# Shaping an antibody against a Chryseobacterium protein

The target was a chalcone isomerase domain-containing protein from Chryseobacterium: MKNVFMLALIFCASFCFAQKEDLKKTIKEESIGGSLDFTKTIEEKYSSAPFIRFGDILYNKKDFAILFWGAKVKHLGIESLDEAIKLWEEIHKKKLTKSENKALKTGFETKFE

The starting binder was an antibody Fv: VH: EVQLLESGGDLIQPGGSLRLSCAASGVTFSLGAMSWVRQAPGKGLEWVSIIYSRGRIDYADSVKGRFTISRDNSKNTLYLQMHSLRAEDTAVYYCARETHYVPMDVWGKGTTVTVSS VL: DIVMTQSPSFLSASVGDRVTITCRASQGVDDFLAWYQQKPGKAPKLLIQAASYLLSGVPSRFSGSGSGTEFTLTISSLQPEDFATYYCQQFESKPYTFGQGTKVEIK

Structure prediction before any mutation:
């Protein structure tokens, strides 16, 4: 019993690690030009205004696309804001600006459903 | 067309209190943020305070604790309650508001506050 | 506080001149930058929001560019009604600071 539980935990940890790497790989592949790139949709939907309101804050269109990305990667299973930041910066090969960081944080921390 | 009209500016002694009003006119329903900005004689513009559509409030450090911004949506009126006035509060006070998601799009004509002995 | 520095502070120009005013932020403000025109005794008038978004009713001779820390307002062909003081303002971080202004005068 105890040894079977230990083996199940070891296999679960290994599967969780592999699944996490597959998740990050999928996010990297889909974030530019794919299903996780919200840039075009946001620009088309809000073409007539310089900003988009979410709560009390006005976001530019670029930042609102990042807000939405943050919400989606949280939903997909990215566990921490720090992970999401590192992943975003790796994908886009740049550091987040102050406003971009705020947008990502807001999206990642917003609860849907 | 939204128009803004400030009132309540006066000559007052240091330590005194004033309440400024900014009446909005026009048939535009708006949930946009409203702000106070001031301009001392011969000087540039200084942001004072903002009230957001859902009631969040921010102040410049120079007025925090002495000024209170509020809004009465039933009267389409923005207020600035000023206490403990100082000579450096002497300025023309403008209200400004967001329209159509454009911050500080519409401005009033200003009201003059003079703090002097 | 983010300090906004305009250059030049004063500018003398003739009708028809191309005018360029720069605004430099002490910290990055992305595109959260506005330009205002103010004539003596009048309230400021918003010309440009989000660094380059020209407001409705503002003449097309006005344009804005830049992001991060350096921004430019350009008037392609100065008109008599354009003699005024111009201010930039950042909206990225509180307090939402203005530049010191650029006064454009008749040469």
């Amino acid at each position: 019993m105890k040894n079977v539980f230990m083996l199940a935990l070891i296999f679960c940890a290994s599967f969780c690690f592999a699944q996490k790497e597959d998740l990050k790989k999928t996010i990297k592949e889909e974030s530019i030009g794919g299903s996780l790139d919200f840039t075009k949709t946001i620009e088309e939907k809000y073409s007539s205004a310089p900003f988009i309101r979410f709560g009390d804050i006005l976001y530019n269109k670029k930042d609102f696309a990042i807000l939405f990305w943050g919400a989606k990667v949280k939903h997909l299973g990215i566990e921490s804001l720090d992970e999401a930041i590192k992943l975003w910066e790796e994908i886009h090969k740049k550091k987040l600006t102050k406003s971009e960081n705020k947008a990502l944080k807001t999206g990642f921390e917003t609860k849907f459903e | 067309e939204v128009q803004l009209l400030e009132s309540g500016g006066d000559l007052i002694q240091p330590g005194g209190s004033l309440r400024l009003s900014c009446a909005a006119s026009g048939v535009t329903f708006s949930l946009g943020a409203m702000s106070w900005v001031r301009q001392a004689p011969g000087k540039g513009l200084e942001w004072v305070s903002i009230i957001y559509s859902r009631g969040r409030i921010d102040y410049a450090d120079s007025v925090k604790g002495r000024f209170t911004i509020s809004r009465d949506n039933s009267k389409n009126t923005l207020y600035l309650q000023m206490h403990s006035l100082r000579a450096e509060d002497t300025a023309v006070y403008y209200c400004a508001r967001e329209t159509h998601y454009v911050p500080m799009d519409v401005w009033g004509k200003g009201t003059t506050v003079t703090v002097s002995s | 506080d983010i300090v906004m520095t305009q250059s030049p502070s004063f500018l003398s120009a003739s009708v028809g001149d191309r005018v360029t005013i720069t605004c430099r932020a002490s910290q990055g403000v992305d595109d959260f930058l506005a330009w205002y025109q103010q004539k003596p005794g009048k309230a400021p008038k918003l010309l440009i929001q989000a660094a380059s978004y020209l407001l409705s009713g503002v003449p097309s001779r006005f344009s804005g560019s830049g992001s991060g820390t350096e921004f430019t307002l350009t008037i392609s062909s100065l008109q008599p009604e354009d003699f005024a003081t111009y201010y930039c303002q950042q909206f990225e971080s509180k307090p939402y600071t203005f530049g010191q202004g650029t006064k454009v005068e008749i040469k």

Numbering is sequential along each chain. Binder residues carry VH or VL, and all others belong to the target. Every structure and binding effect described here was inferred by computation, not observed in an experiment.

The target site included a hydrophobic patch of Pro50, Phe51 and Leu58, with Arg53 and Asp56 nearby. It extended through polar Asn60, Lys62 and Asp63 to a helix bearing Lys98, Ser99 and Lys102.

## Around target Phe51 and Asn60

Step 1 changed VH Tyr52 to Phe and VL Phe32 to Tyr, and the predicted result was an improvement in binding. VL Phe32 had rested against Phe51 and Ser99. Tyrosine kept those contacts, reached Tyr59 and Asn60, and hydrogen-bonded to Asp63 and the Asn60 backbone. VH Phe52 still lay against Asp56 and also met Ile57. A ring tipped with a hydroxyl plausibly suited this border between oily and polar surfaces, though either mutation could have contributed. Both entered the working design.

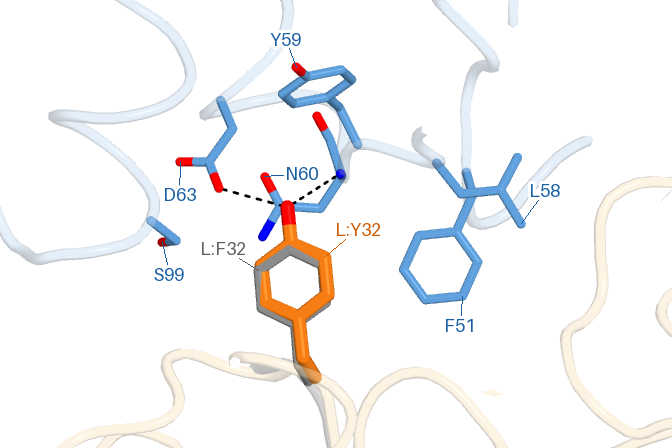
VL Phe32 (gray) to Tyr (orange), with target residues including Phe51, Asn60 and Asp63 in blue. These views use one predicted model apiece and draw its polar contacts as dashes; the description keeps to bonds found in a majority of the models.

Step 2 mutated VH Pro103 to Thr, VL Asp31 to Asn and VL Ser93 to Glu; predicted binding diminished. The CDR-H3 proline had touched Phe51 and Leu58, whereas threonine found no lasting contact. VL Asn31 kept the hydrogen bond to Asn60, and VL Glu93 turned a hydrogen bond with Lys98 into a salt bridge. Lost hydrophobic packing seemed the likeliest cost, and none of the three was kept.

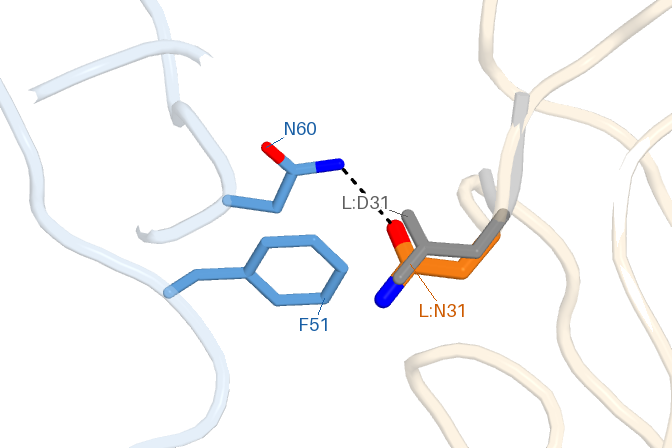
VL Asp31 to Asn, beside target Phe51 and Asn60.

In step 3, VH Gly55 to Leu and VL Asp30 to Tyr yielded a far looser binder in the prediction. VL Asp30, in CDR-L1, had formed a salt bridge with Lys62 and a hydrogen bond with Ser99, while VH Gly55 only grazed Asp56. The variant could not be placed reliably on the target and was dropped. Losing the charge may have hurt, as may replacing a flexible glycine in CDR-H2.

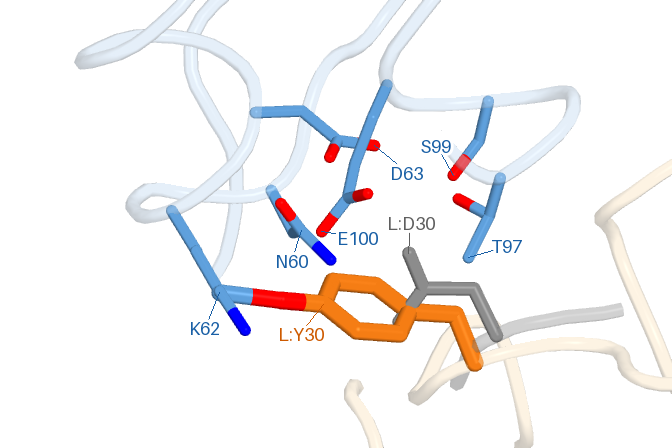
VL Asp30 to Tyr, near target Lys62, Asp63 and Ser99.

## The light chain and the target helices

Step 4 took VL Gln49 to Ile and VL Glu92 to Gln, with a computed loss of binding. From CDR-L3, VL Glu92 had formed salt bridges with Lys98 and Lys102. Glutamine, similar in size but neutral, retained only packing against Ser99, and VL Ser93 lost its bond to Lys98. In the framework, VL Ile49 kept Phe51 and added Pro50. The missing charge was the more apparent explanation, and the working design stood.

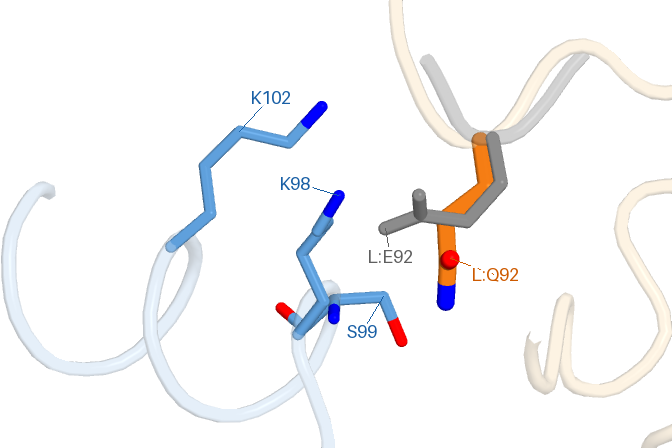
VL Glu92 to Gln, with target Lys98, Ser99 and Lys102.

Step 5 mutated VL Tyr32 to Asp and VL Tyr53 to Phe; modelled binding fell sharply. No dependable complex emerged, and the pair was discarded. Aspartate would have removed the ring lying against Phe51 and Tyr59 and put a negative charge near Asp63. That looked more disruptive than removing the hydroxyl from VL Tyr53, which had been resting on Pro50.

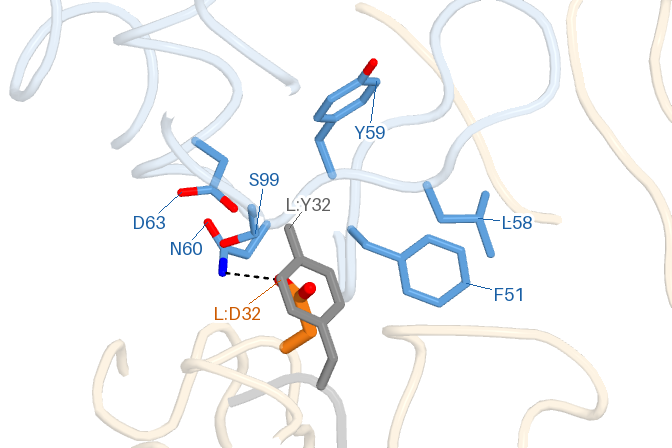
VL Tyr32 to Asp, among target Phe51, Tyr59, Asn60 and Asp63.

## CDR-H3, target Arg53 and the hydrophobic patch

In step 6, VH Thr99 to Ser, VH His100 to Gln and VL Leu55 to Met yielded a binder predicted to be tighter. None of the old residues had made a persistent target contact. Afterwards, both VH positions hydrogen-bonded to Arg53 through their backbones, while VL Met55 still made none. VH Tyr101 shifted from Arg53 and Leu58 to Ala49, VH Val102 regained Pro50, and VL Tyr53 regained a bond to the Ser48 backbone. The benefit may have been indirect, through how CDR-H3 settled. All three mutations were carried forward.

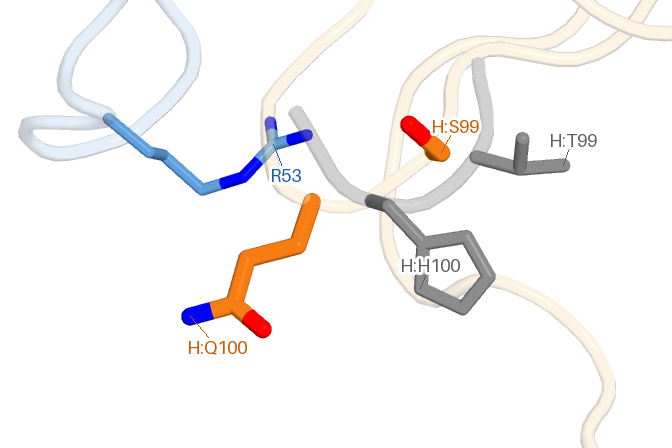
VH Thr99 to Ser and VH His100 to Gln near target Arg53, with the old binder overlaid on the new pose.

Step 7 introduced VH Pro103 to Asp and VL Ala50 to Trp, and the expected result was a large loss of binding. Both compact residues had sat against Phe51. With no trustworthy pose, the cause remained a guess: aspartate would have brought charge to a hydrophobic patch, and tryptophan may not have fitted. Neither was retained.

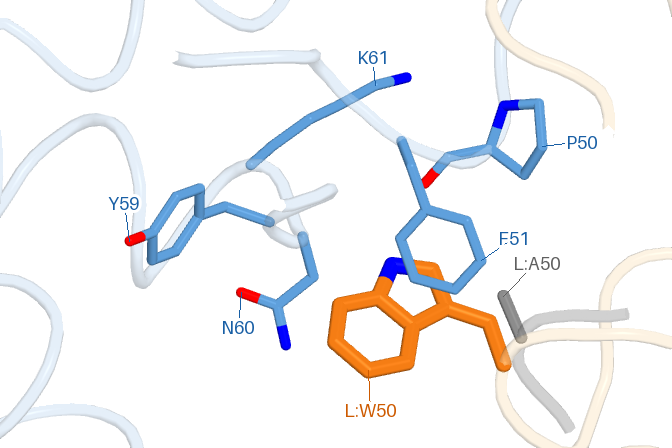
VL Ala50 to Trp, overlaid on the earlier pose near target Pro50 and Phe51.

Step 8 mutated VH Phe52 to Asn, VH Glu98 to Val and VL Tyr32 to Ser; predicted binding diminished greatly. The variant had no reliable placement and was set aside. Valine could not have replaced the salt bridge from VH Glu98 to Arg53, and serine was probably too short to reproduce the bonds of VL Tyr32. The ring against Asp56 had gone too, so blame could not be assigned.

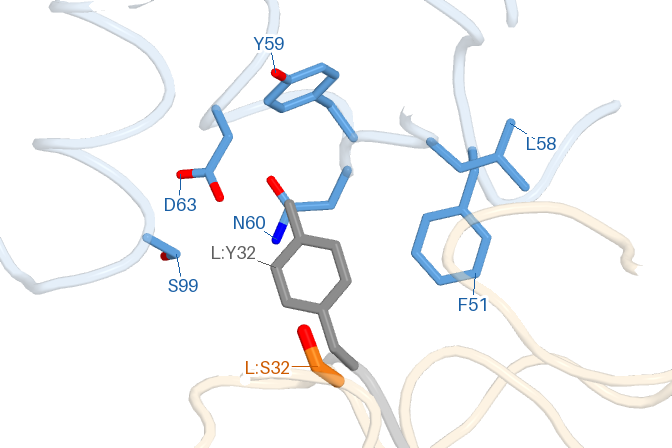
VL Tyr32 to Ser, overlaid on the earlier pose near target Phe51, Asn60 and Asp63.

## CDR-L1 and target Lys62

In step 9, VL Asp30 to Ser and VL Ala50 to Val yielded a much looser modelled binder. Serine lost the Lys62 salt bridge and the Ser99 hydrogen bond, merely brushing the surface. Valine touched Pro50 as well as Phe51, but several VH contacts with Asp56 and Arg53 disappeared. A lost charge pair, or extra bulk nudging the antibody, could have explained this. The working design was unchanged.

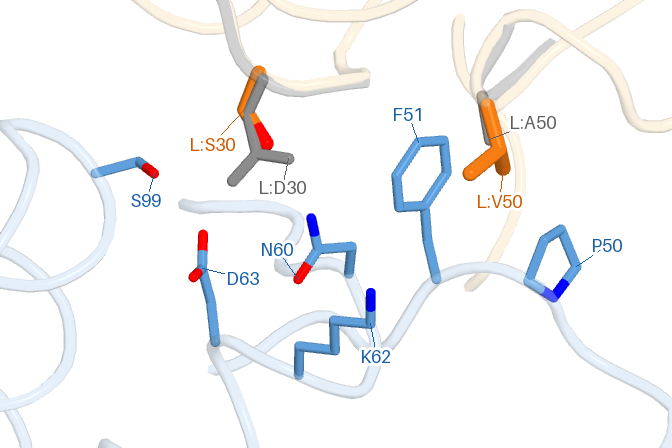
VL Asp30 to Ser and VL Ala50 to Val, with target Pro50, Phe51, Lys62 and Ser99.

Step 10 changed VL Asp30 to Gly and VL Phe91 to Tyr, with a steep computed loss of binding. No credible pose was found, and both were dropped. VL Phe91 had made no stable target contact, while glycine could not have paired with Lys62. This again suggested that VL Asp30 was useful despite sitting near the like-charged Asp63, although it was never mutated alone.

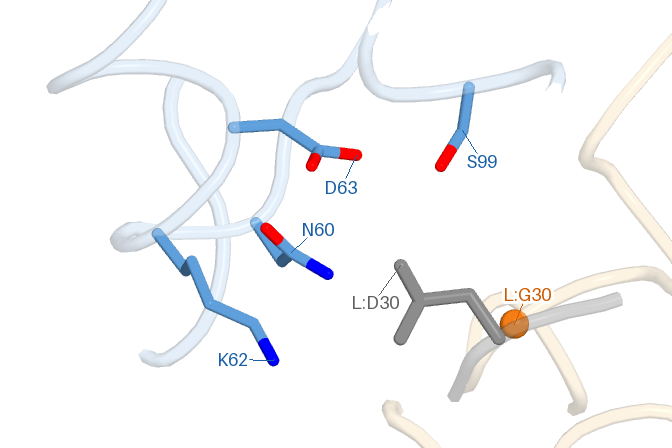
VL Asp30 to Gly, near target Asn60, Lys62, Asp63 and Ser99.

## The edges of the site

Step 11 mutated VH Ser53 to Leu, VH Tyr101 to Asn and VL Tyr53 to Asp; predicted binding was roughly preserved. Leucine gave up a hydrogen bond to Asp56, asparagine met Leu58 instead of Ala49, and aspartate lost the tyrosine's hold on Ser48 and Ala49, only skimming Pro50. The CDR-H3 backbone bonds to Arg53 also vanished. The contacts did not explain why so much loss cost so little. The working design stayed as it was.

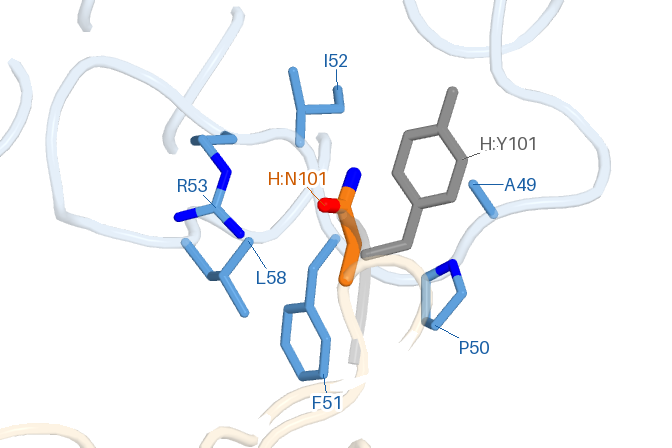
VH Tyr101 to Asn, among target Ala49, Arg53 and Leu58.

In step 12, VH Glu98 to Phe, VL Gln49 to Trp and VL Glu92 to Arg yielded a binder expected to be far looser. Its position on the target was uncertain, and it was not kept. The glutamates had paired with Arg53, Lys98 and Lys102, and an arginine would probably have repelled those lysines. Tryptophan may also have crowded Phe51.

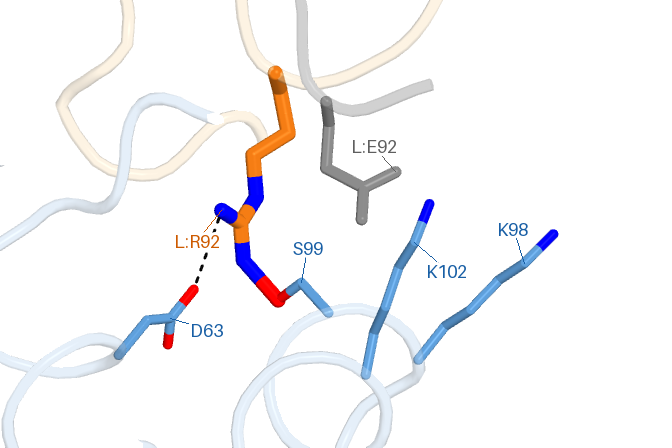
VL Glu92 to Arg, with target Asp63, Lys98, Ser99 and Lys102.

Step 13 took VL Gln49 to Leu and VL Glu92 to Trp, and the predicted result was a large loss of binding. Leucine added contact with Pro50, but tryptophan kept only Ser99, giving up both lysine salt bridges. Heavy-chain contacts around Asp56 also rearranged. As in step 4, extra packing apparently failed to make up for the missing acid, and the pair was discarded.

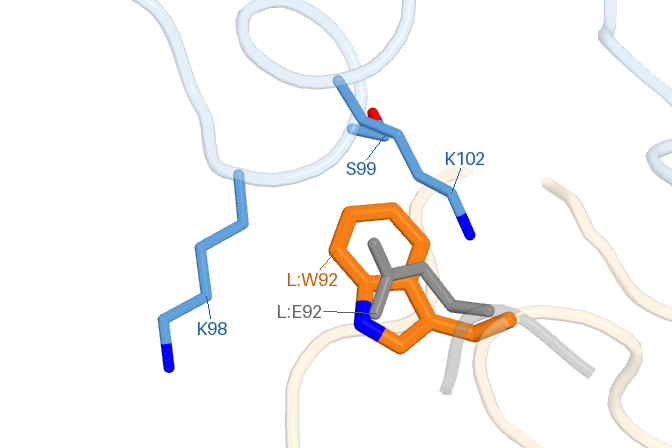
VL Glu92 to Trp, beside target Lys98, Ser99 and Lys102.

## CDR-H3 beside target Ala49

Step 14 mutated VH Tyr101 to His and VL Asp31 to Asn; modelled binding was enhanced. Histidine kept the tyrosine's contact with Ala49, added Tyr46 and hydrogen-bonded to the Phe51 backbone. Its smaller, nitrogen-bearing ring plausibly allowed both packing and bonding. VL Asn31 engaged Asn60 just as aspartate had, though removing its charge could also have mattered. Both joined the working design.

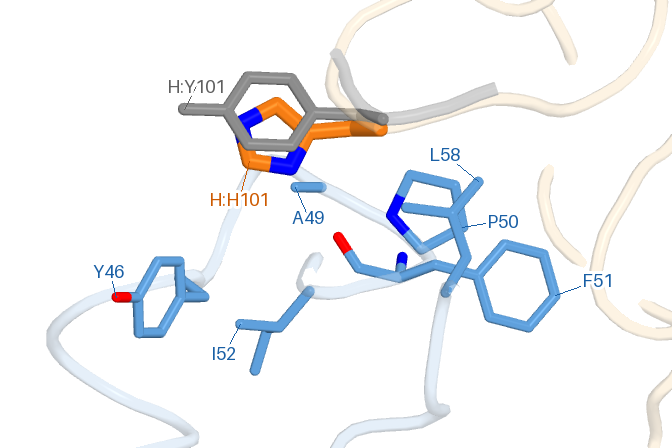
VH Tyr101 to His, among target Tyr46, Ala49 and Phe51.

In step 15, VH His101 to Phe and VH Val102 to Ser yielded a looser binder in the prediction. Phenylalanine still touched Tyr46 and Ala49, but its ring could not hydrogen-bond to the Phe51 backbone. Serine lost the valine's packing against Pro50, and several CDR-H2 contacts fell away. Either mutation could have been responsible, and neither was kept.

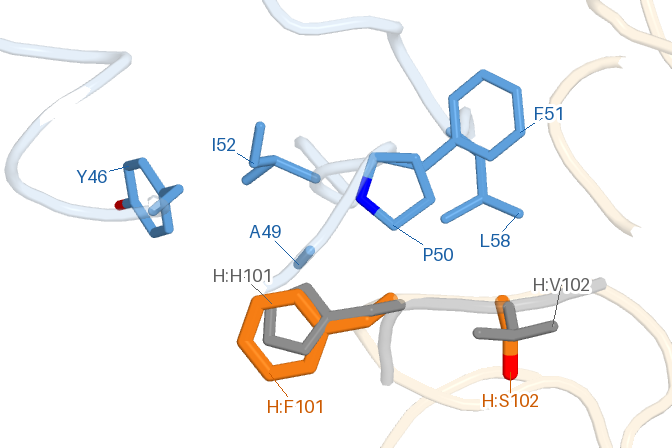
VH His101 to Phe and VH Val102 to Ser, near target Tyr46, Ala49, Pro50 and Phe51.

## The whole interface

The best design was the one from step 14: VH: EVQLLESGGDLIQPGGSLRLSCAASGVTFSLGAMSWVRQAPGKGLEWVSIIFSRGRIDYADSVKGRFTISRDNSKNTLYLQMHSLRAEDTAVYYCARESQHVPMDVWGKGTTVTVSS VL: DIVMTQSPSFLSASVGDRVTITCRASQGVDNYLAWYQQKPGKAPKLLIQAASYLMSGVPSRFSGSGSGTEFTLTISSLQPEDFATYYCQQFESKPYTFGQGTKVEIK

It combined the mutations of steps 1, 6 and 14. Its interface was confidently modelled, and its predicted binding was far better than that of the starting antibody.

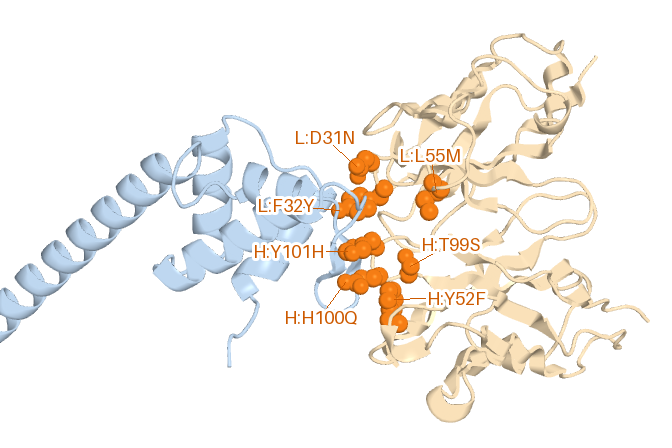
The final complex, with the target in pale blue, the binder in pale orange and side chains that differ from the start as orange spheres.

Because mutations always came in groups, preferences at single positions remained inferences. The predictions favored compact, nonpolar residues against Phe51, namely VH Pro103 and VL Ala50, with VH Val102 on Pro50 and VH Phe52 on Asp56 and Ile57. They favored rings that could both pack and hydrogen-bond at VL Tyr32 and VH His101. They also favored acids opposite the target's positive charges: VL Asp30 for Lys62, VH Glu98 for Arg53, and VL Glu92 for Lys98 and Lys102. The changes to avoid were removing those acids, shrinking VL Tyr32, and pushing bulk or charge against Phe51.